Q: How does a binder grip an exposed β-strand edge, where backbone groups need hydrogen bonds and the flanks mix greasy and charged side chains? That is the problem at this site on purine-nucleoside phosphorylase from Bacillota.

Target: MKNKKCILVSACLLGENCKYNGDNNYNQAVIDFVADKDVLAVCPEVAGRLPVPREPVEILKGRPCDVNGNFYDKEFQVGIDHTLSSLAEKNIDLAILQSRSPSCGVNQIYDGHFSSRKIEGSGLLGKFVAQRSTNLVKKIF

Starting minibinder: MIIEFTNGTSLDLDEIDASLIILEFDEDGNPSRIIGRDKDGNDIKHEISEEKDAIAFLKAFDLTR

Modelled complex:
């Protein structure tokens, strides 16, 4: 057998205190499931050097933005590029992700106006994951 | 393999023609969606809500992948 399945997991689901407010979304079922598997745990915001705690970020017109009008395009891009590079040599067939995250969310995100309203859309990493190209690090086809 | 969920819906993993399936959890720690693509390239966005639905999905995933 070549190797174990590698599972992409939002780090907060594994109990890492990497959410914007320093909390986690620990989930025992996810931990139990991945215990015998190769895991790539990711927080693109931390990988892009955003602090913990930090101001919450939403996607406004495709750009990561905080309530004060500061934009984090560079930090998000660095974190996403790091995450995609980590995926390049892995066989990923399942991603377990935190919804509505500006980095990991898929098909539903906050509206960029800090109103608690949700819209269709994906976080900046989530859109690449959701496209499910034949190669995770490759272009859309 | 067909998975039956607590809300009375079902998902057939054989109908997902994708190299990657996504399981989502919401901010309250509850599972929320299973995301994939069918053989025609259409998005599958299957709503779920209970932890045992996520466990059932993960078990079925292990058995088929």

A: The starting design, our first template, pairs its third strand with target residues Asp93 to Ser99. Binder Phe25 sits among target Leu13, Asn27, Val30 and Ile96, while the binder's helix covers target Phe33 and Leu94. All structures and binding outcomes here are computed, not measured.

Q: Are isoleucine in place of Glu27, alanine in place of Arg33 and valine in place of Leu58 expected to enhance or reduce affinity?

A: Expected to do neither. Loop residue 27 trades a hydrogen bond to target Tyr110 for packing against Arg100. Ala33 loses the bond to target Val106's backbone, while Val58 still covers target Phe33.

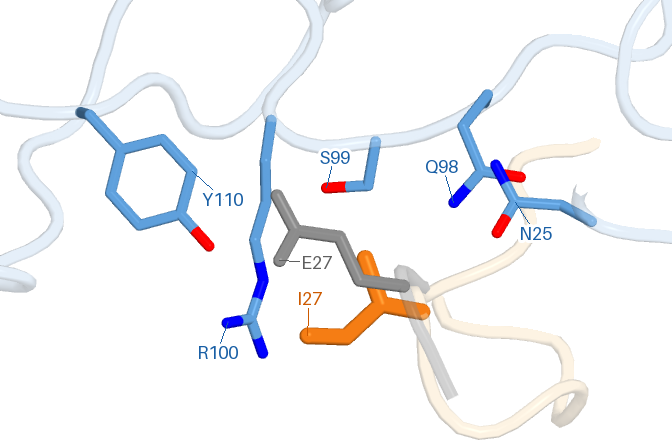
Isoleucine (orange) in place of Glu27 (gray), with target Arg100 and Tyr110 in blue. Throughout, dashed lines are the polar contacts of just the one model drawn; the description keeps to bonds found in a majority of the models.

Q: Before I order lysine in place of Leu23, leucine in place of Phe25 and tyrosine in place of Arg33, do they hurt binding?

A: Yes, predicted binding suffers badly. The pose shifts, positions 23 and 25 lose their strand pairing, and Leu25 leaves the pocket. Tyr33 meets target Asn107, but disrupting the hydrophobic strand probably outweighs that.

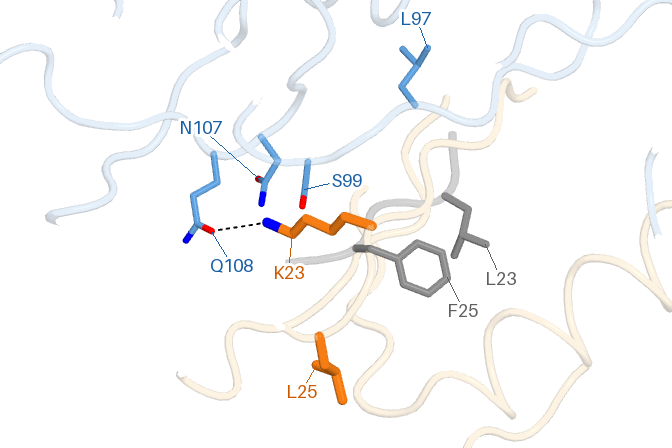
Lysine and leucine in place of Leu23 and Phe25, with the old binder overlaid on the new pose, near target Leu97 and Ser99.

Q: Is the variant with methionine in place of Glu24, serine in place of Phe25 and glutamine in place of Glu27 an upgrade or a downgrade?

A: A predicted downgrade. Ser25 makes a backbone bond to target Gln98 but lacks the ring's packing. Hydrogen bonds to target Val106 and Tyr110 also go, so the blame may be shared.

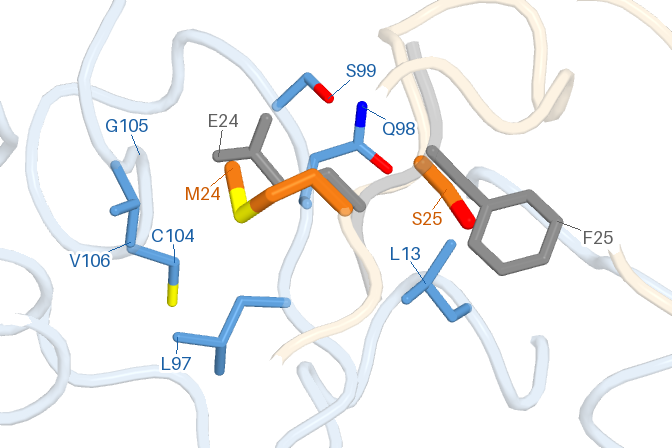
Methionine and serine in place of Glu24 and Phe25, with target Leu13, Gln98 and Val106.

Q: Is binding worse or better with aspartate in place of Leu20 and glutamate in place of Arg37?

A: Neither, as modelled. Loop residue 20 gives up packing on target Ile92 to Ala95 and Val129. Removing Arg37's positive charge from beside target Arg132 may compensate.

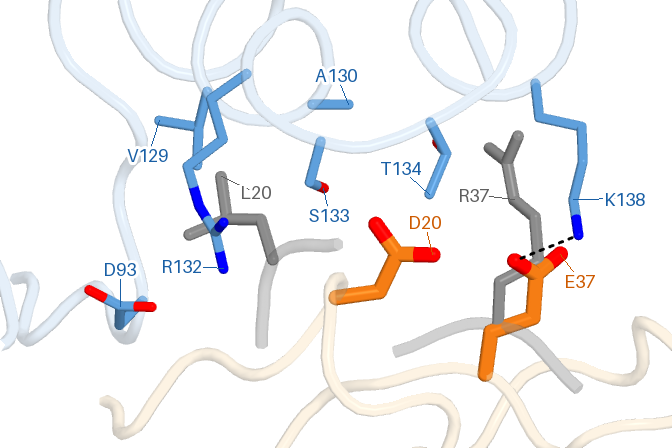
Aspartate and glutamate in place of Leu20 and Arg37, with target Arg132 and Ser133.

Q: What is the net effect of arginine in place of Leu20 and leucines in place of Ile35 and Arg37?

A: No net effect is predicted. Arg20 bonds to the backbone of target Ala130 and Gln131, but approaches target Arg132 with a like charge, as Arg37 does in the template. Leu35 keeps the contact with target Val106.

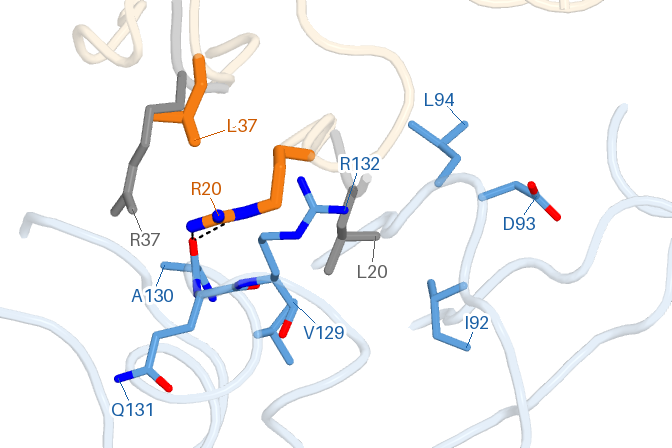
Arginine and leucine in place of Leu20 and Arg37, with target Ala130, Gln131 and Arg132.

Q: Assume glutamate in place of Leu20, asparagine in place of Phe57 and serine in place of Leu58. Is binding predicted to drop?

A: Yes, steeply, and no reliable pose emerges. In the template, Phe57 and Leu58 cover target Leu94 and Phe33. Since an earlier variant tolerates an acid at 20, making this helix face polar is the likelier cause.

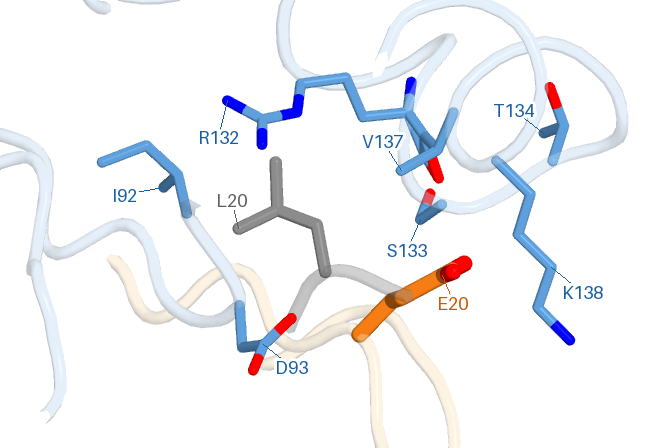
Glutamate in place of Leu20, with target Ile92, Asp93 and Arg132.

Q: Should tryptophan in place of Glu24 and valine in place of Phe25 enhance or reduce affinity?

A: They are expected to reduce it. The binder shifts so that Trp24 takes over Phe25's pocket and backbone bonds, while binder Ile21 and Ile22 lose contacts with target Asp93 and Leu97. The pocket seems to attract an aromatic ring even at the cost of strand alignment.

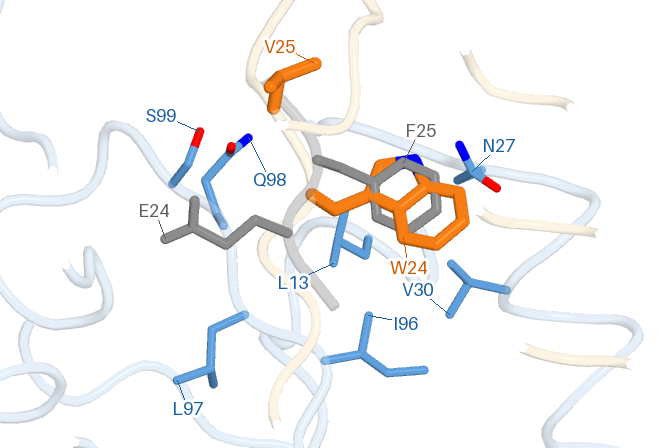
Tryptophan and valine in place of Glu24 and Phe25, with target Leu13, Val30 and Ile96.

Q: Would isoleucine in place of Leu20 and aspartate in place of Glu27 hurt binding?

A: No, they are predicted to be essentially neutral. Both substitutions preserve chemical character: Ile20 still rests on target Ile92 and Leu94, and the shorter Asp27 bonds to target Gln98 instead of Tyr110.

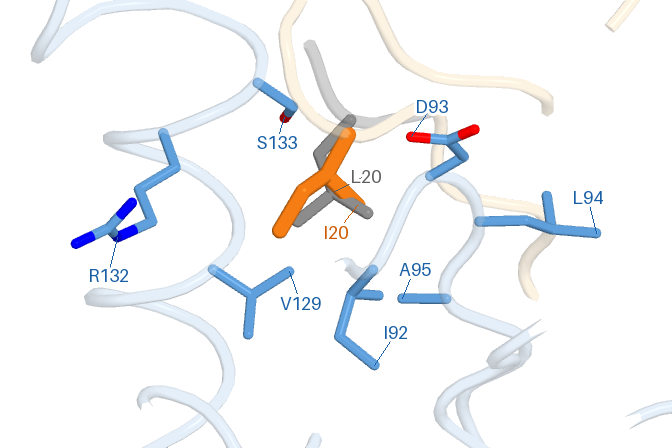
Isoleucine in place of Leu20, with target Ile92, Leu94 and Arg132.

Q: Serine in place of Thr9, isoleucine in place of Leu20 and lysine in place of Leu63: upgrade or downgrade?

A: A sideways move in the predictions. Positions 9 and 63 have no lasting target contact before or after. Ile20 adds backbone bonds to target Arg132 and Ser133, without evident benefit.

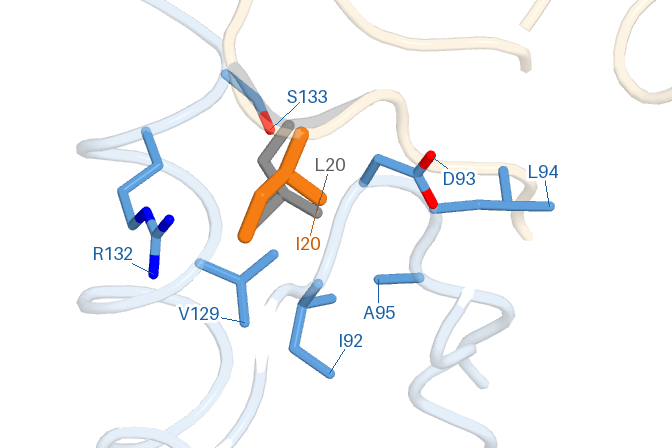
Isoleucine in place of Leu20, with target Val129, Arg132 and Ser133.

Q: Is binding worse or better with glycine in place of Ser19, arginine in place of Leu20 and proline in place of Gly36?

A: Computed binding is about unchanged. Arg20 swaps leucine's packing for contact with target Ala130. Position 19 still only grazes the target, and 36 stays clear of it.

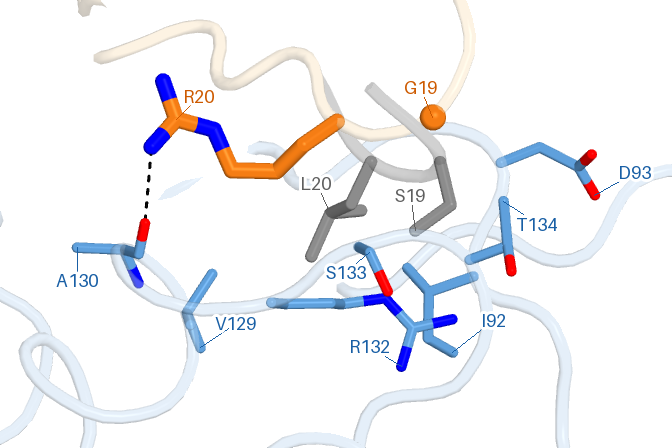
Glycine and arginine in place of Ser19 and Leu20, with target Ala130 and Ser133.

Q: What is the net effect of aspartate in place of Ser32 and methionine in place of Glu51?

A: A net gain in predicted binding, so this becomes the template. On the fourth strand, serine only brushes target Ser99, whereas Asp32 hydrogen-bonds to it and forms a salt bridge with target Arg100. In the helix, Met51 exchanges a bond to target Asn27 for nonpolar contact with Ala29. Either substitution could supply the gain.

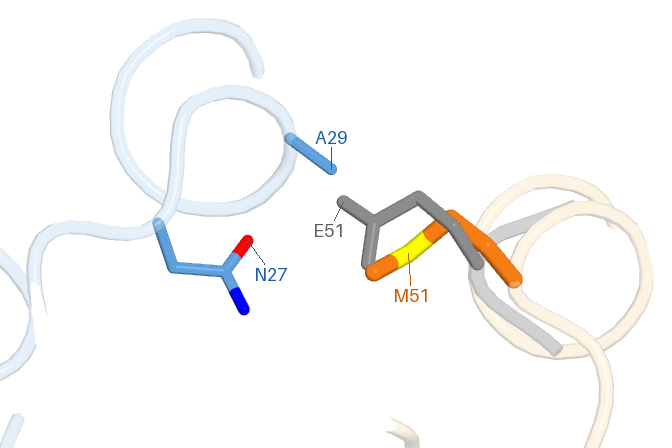
Methionine in place of Glu51, with target Asn27 and Ala29.

Q: Assume valine in place of Ser19, arginine in place of Leu20 and leucine in place of Arg37. Does binding drop?

A: Yes, it is predicted to. Arg20 loses packing on target Leu94 and Ala95, Leu37 moves from target Thr134 to Arg132, and binder Arg33 and Lys45 release target Asn107. The earlier template tolerates Arg20 with Leu37, so the contacts leave the cause unclear.

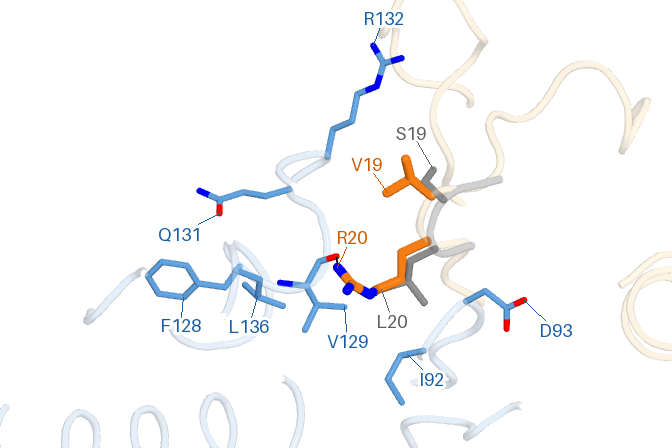
Valine and arginine in place of Ser19 and Leu20, with target Ile92, Asp93 and Val129.

Q: Are glutamines in place of Leu20 and Glu24 expected to enhance or reduce affinity?

A: Expected to do neither. Gln20 retains packing only on target Ile92. Gln24 keeps the bond to target Val106's backbone, which apparently needs no charge.

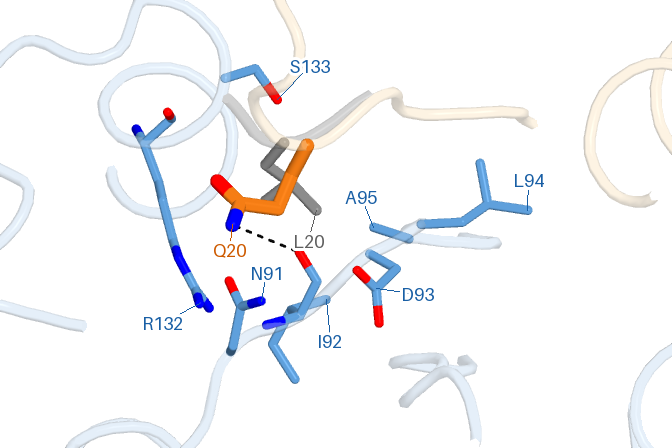
Glutamine in place of Leu20, with target Ile92 and Leu94.

Q: Before I order valine in place of Arg33, leucine in place of Ile35 and glutamine in place of Lys45, do they hurt binding?

A: No, they are predicted to help, and this variant becomes the template. Val33 and fifth-strand Gln45 keep contact with target Asn107, while Leu35 stays on target Val106 and adds a backbone bond to Ser133. Binder Arg37 now engages target Ser133 to Asn135. Closer pairing there, or shedding two positive charges, may help, but no substitution is isolated.

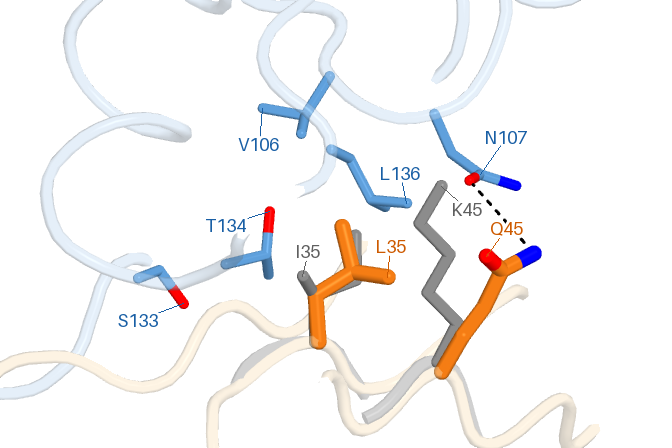
Leucine and glutamine in place of Ile35 and Lys45, with target Val106, Asn107 and Ser133.

Q: Is aspartate in place of Leu20, with alanine in place of Gln45, an upgrade or a downgrade?

A: Neither, by prediction. Asp20 trades broad packing for hydrogen bonding centred on target Ser133. Ala45 loses the bond to target Asn107, suggesting that bond is dispensable.

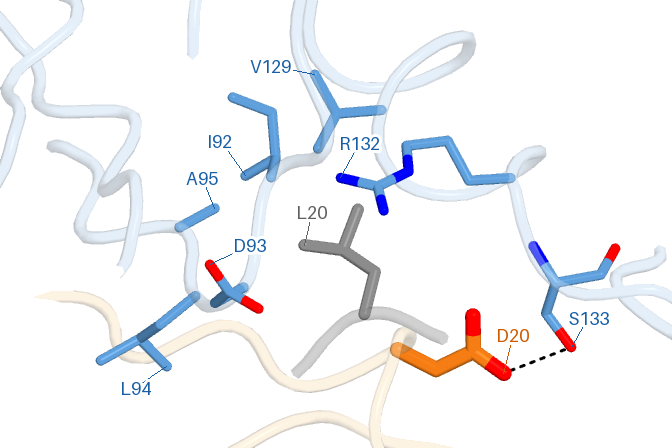
Aspartate in place of Leu20, with target Asp93 and Ser133.

Q: Is binding worse or better with lysine in place of Leu23 and tyrosine in place of Asp62?

A: Far worse, as modelled. Lys23 keeps its strand pairing but brings charge to a hydrophobic stretch. Tyr62 packs on target Lys5, Ile7, Phe33 and Lys37 yet forfeits the salt bridge to Lys37, and binder Phe25 loses part of its pocket. Either substitution could be responsible, though both Lys23 variants fare very poorly.

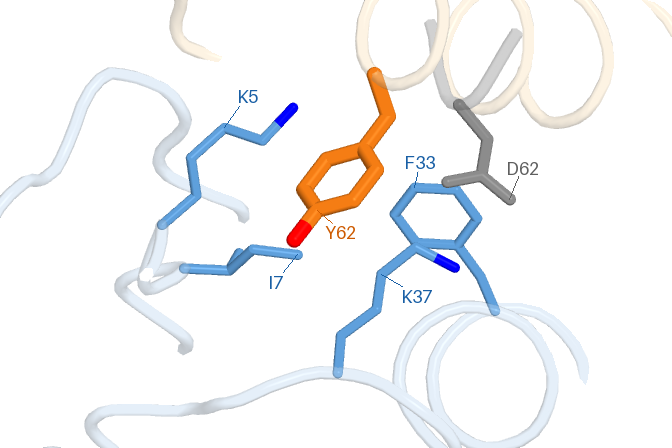
Tyrosine in place of Asp62, with target Lys5, Ile7, Phe33 and Lys37.

Q: What is the net effect of prolines in place of Leu20 and Arg37?

A: A net loss in predicted binding. Pro20 still touches target Ile92 to Leu94, but both positions lose their backbone bonds to target Ser133. Proline's rigid ring and missing amide hydrogen plausibly suit this junction poorly.

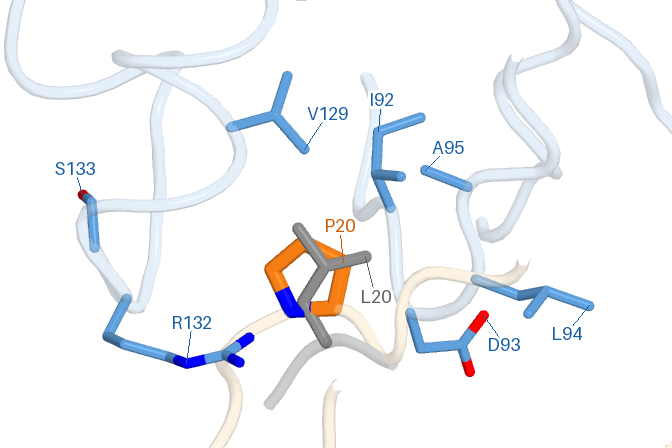
Proline in place of Leu20, with target Ile92, Leu94 and Ser133.

Q: Assume leucine in place of Arg37 and lysine in place of Gln45. Is binding predicted to drop?

A: No, it is predicted to stay level. Leu37 gives up arginine's bonds to target Ser133 through Asn135 and leans on Arg132, while Lys45 still bonds to target Asn107. Arginine's network therefore looks replaceable.

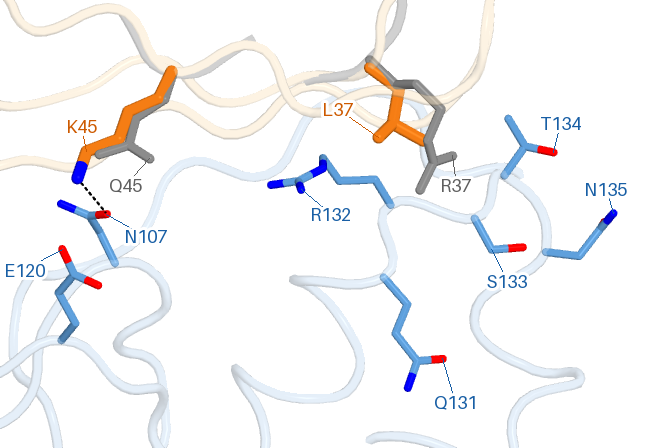
Leucine and lysine in place of Arg37 and Gln45, with target Asn107, Arg132 and Asn135.

Q: Which design comes out best?

A: The one carrying Asp32, Val33, Leu35, Gln45 and Met51. It has a confidently modelled interface and is predicted to bind far better than the start.

Final design: MIIEFTNGTSLDLDEIDASLIILEFDEDGNPDVILGRDKDGNDIQHEISEMKDAIAFLKAFDLTR

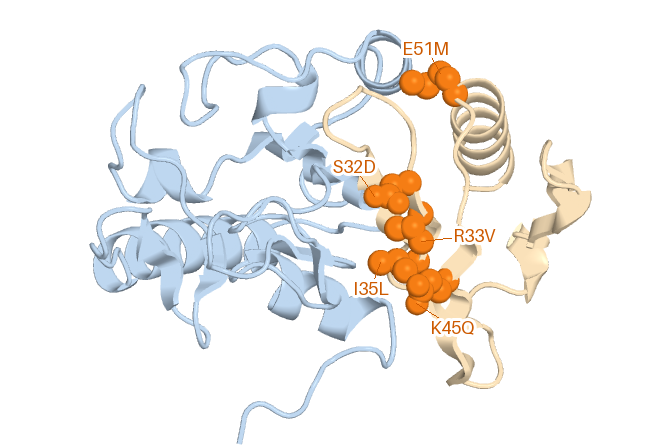
The final complex, with the target pale blue, the binder pale orange and side chains that differ from the start as orange spheres.

Q: What does this target want from a binder?

A: The predictions favor a paired strand at binder positions 21 to 25, with nonpolar Leu23 and aromatic Phe25, the latter filling the pocket by target Leu13, Val30 and Ile96. They favor hydrophobic helix residues at 57 and 58 over target Leu94 and Phe33, and probably an acid at 62 facing target Lys37.

The predicted gains come in groups: an acid at 32 near target Arg100 with methionine at 51, then valine at 33 and leucine at 35 along target Val106 and Asn107 with glutamine at 45. Binder positions 20, 27, 37 and 45 accept varied side chains in most combinations.

The predictions disfavor variants that put lysine at 23, shrink Phe25, make the helix's hydrophobic face polar or place prolines at both 20 and 37, although each warning rests on substitutions made together.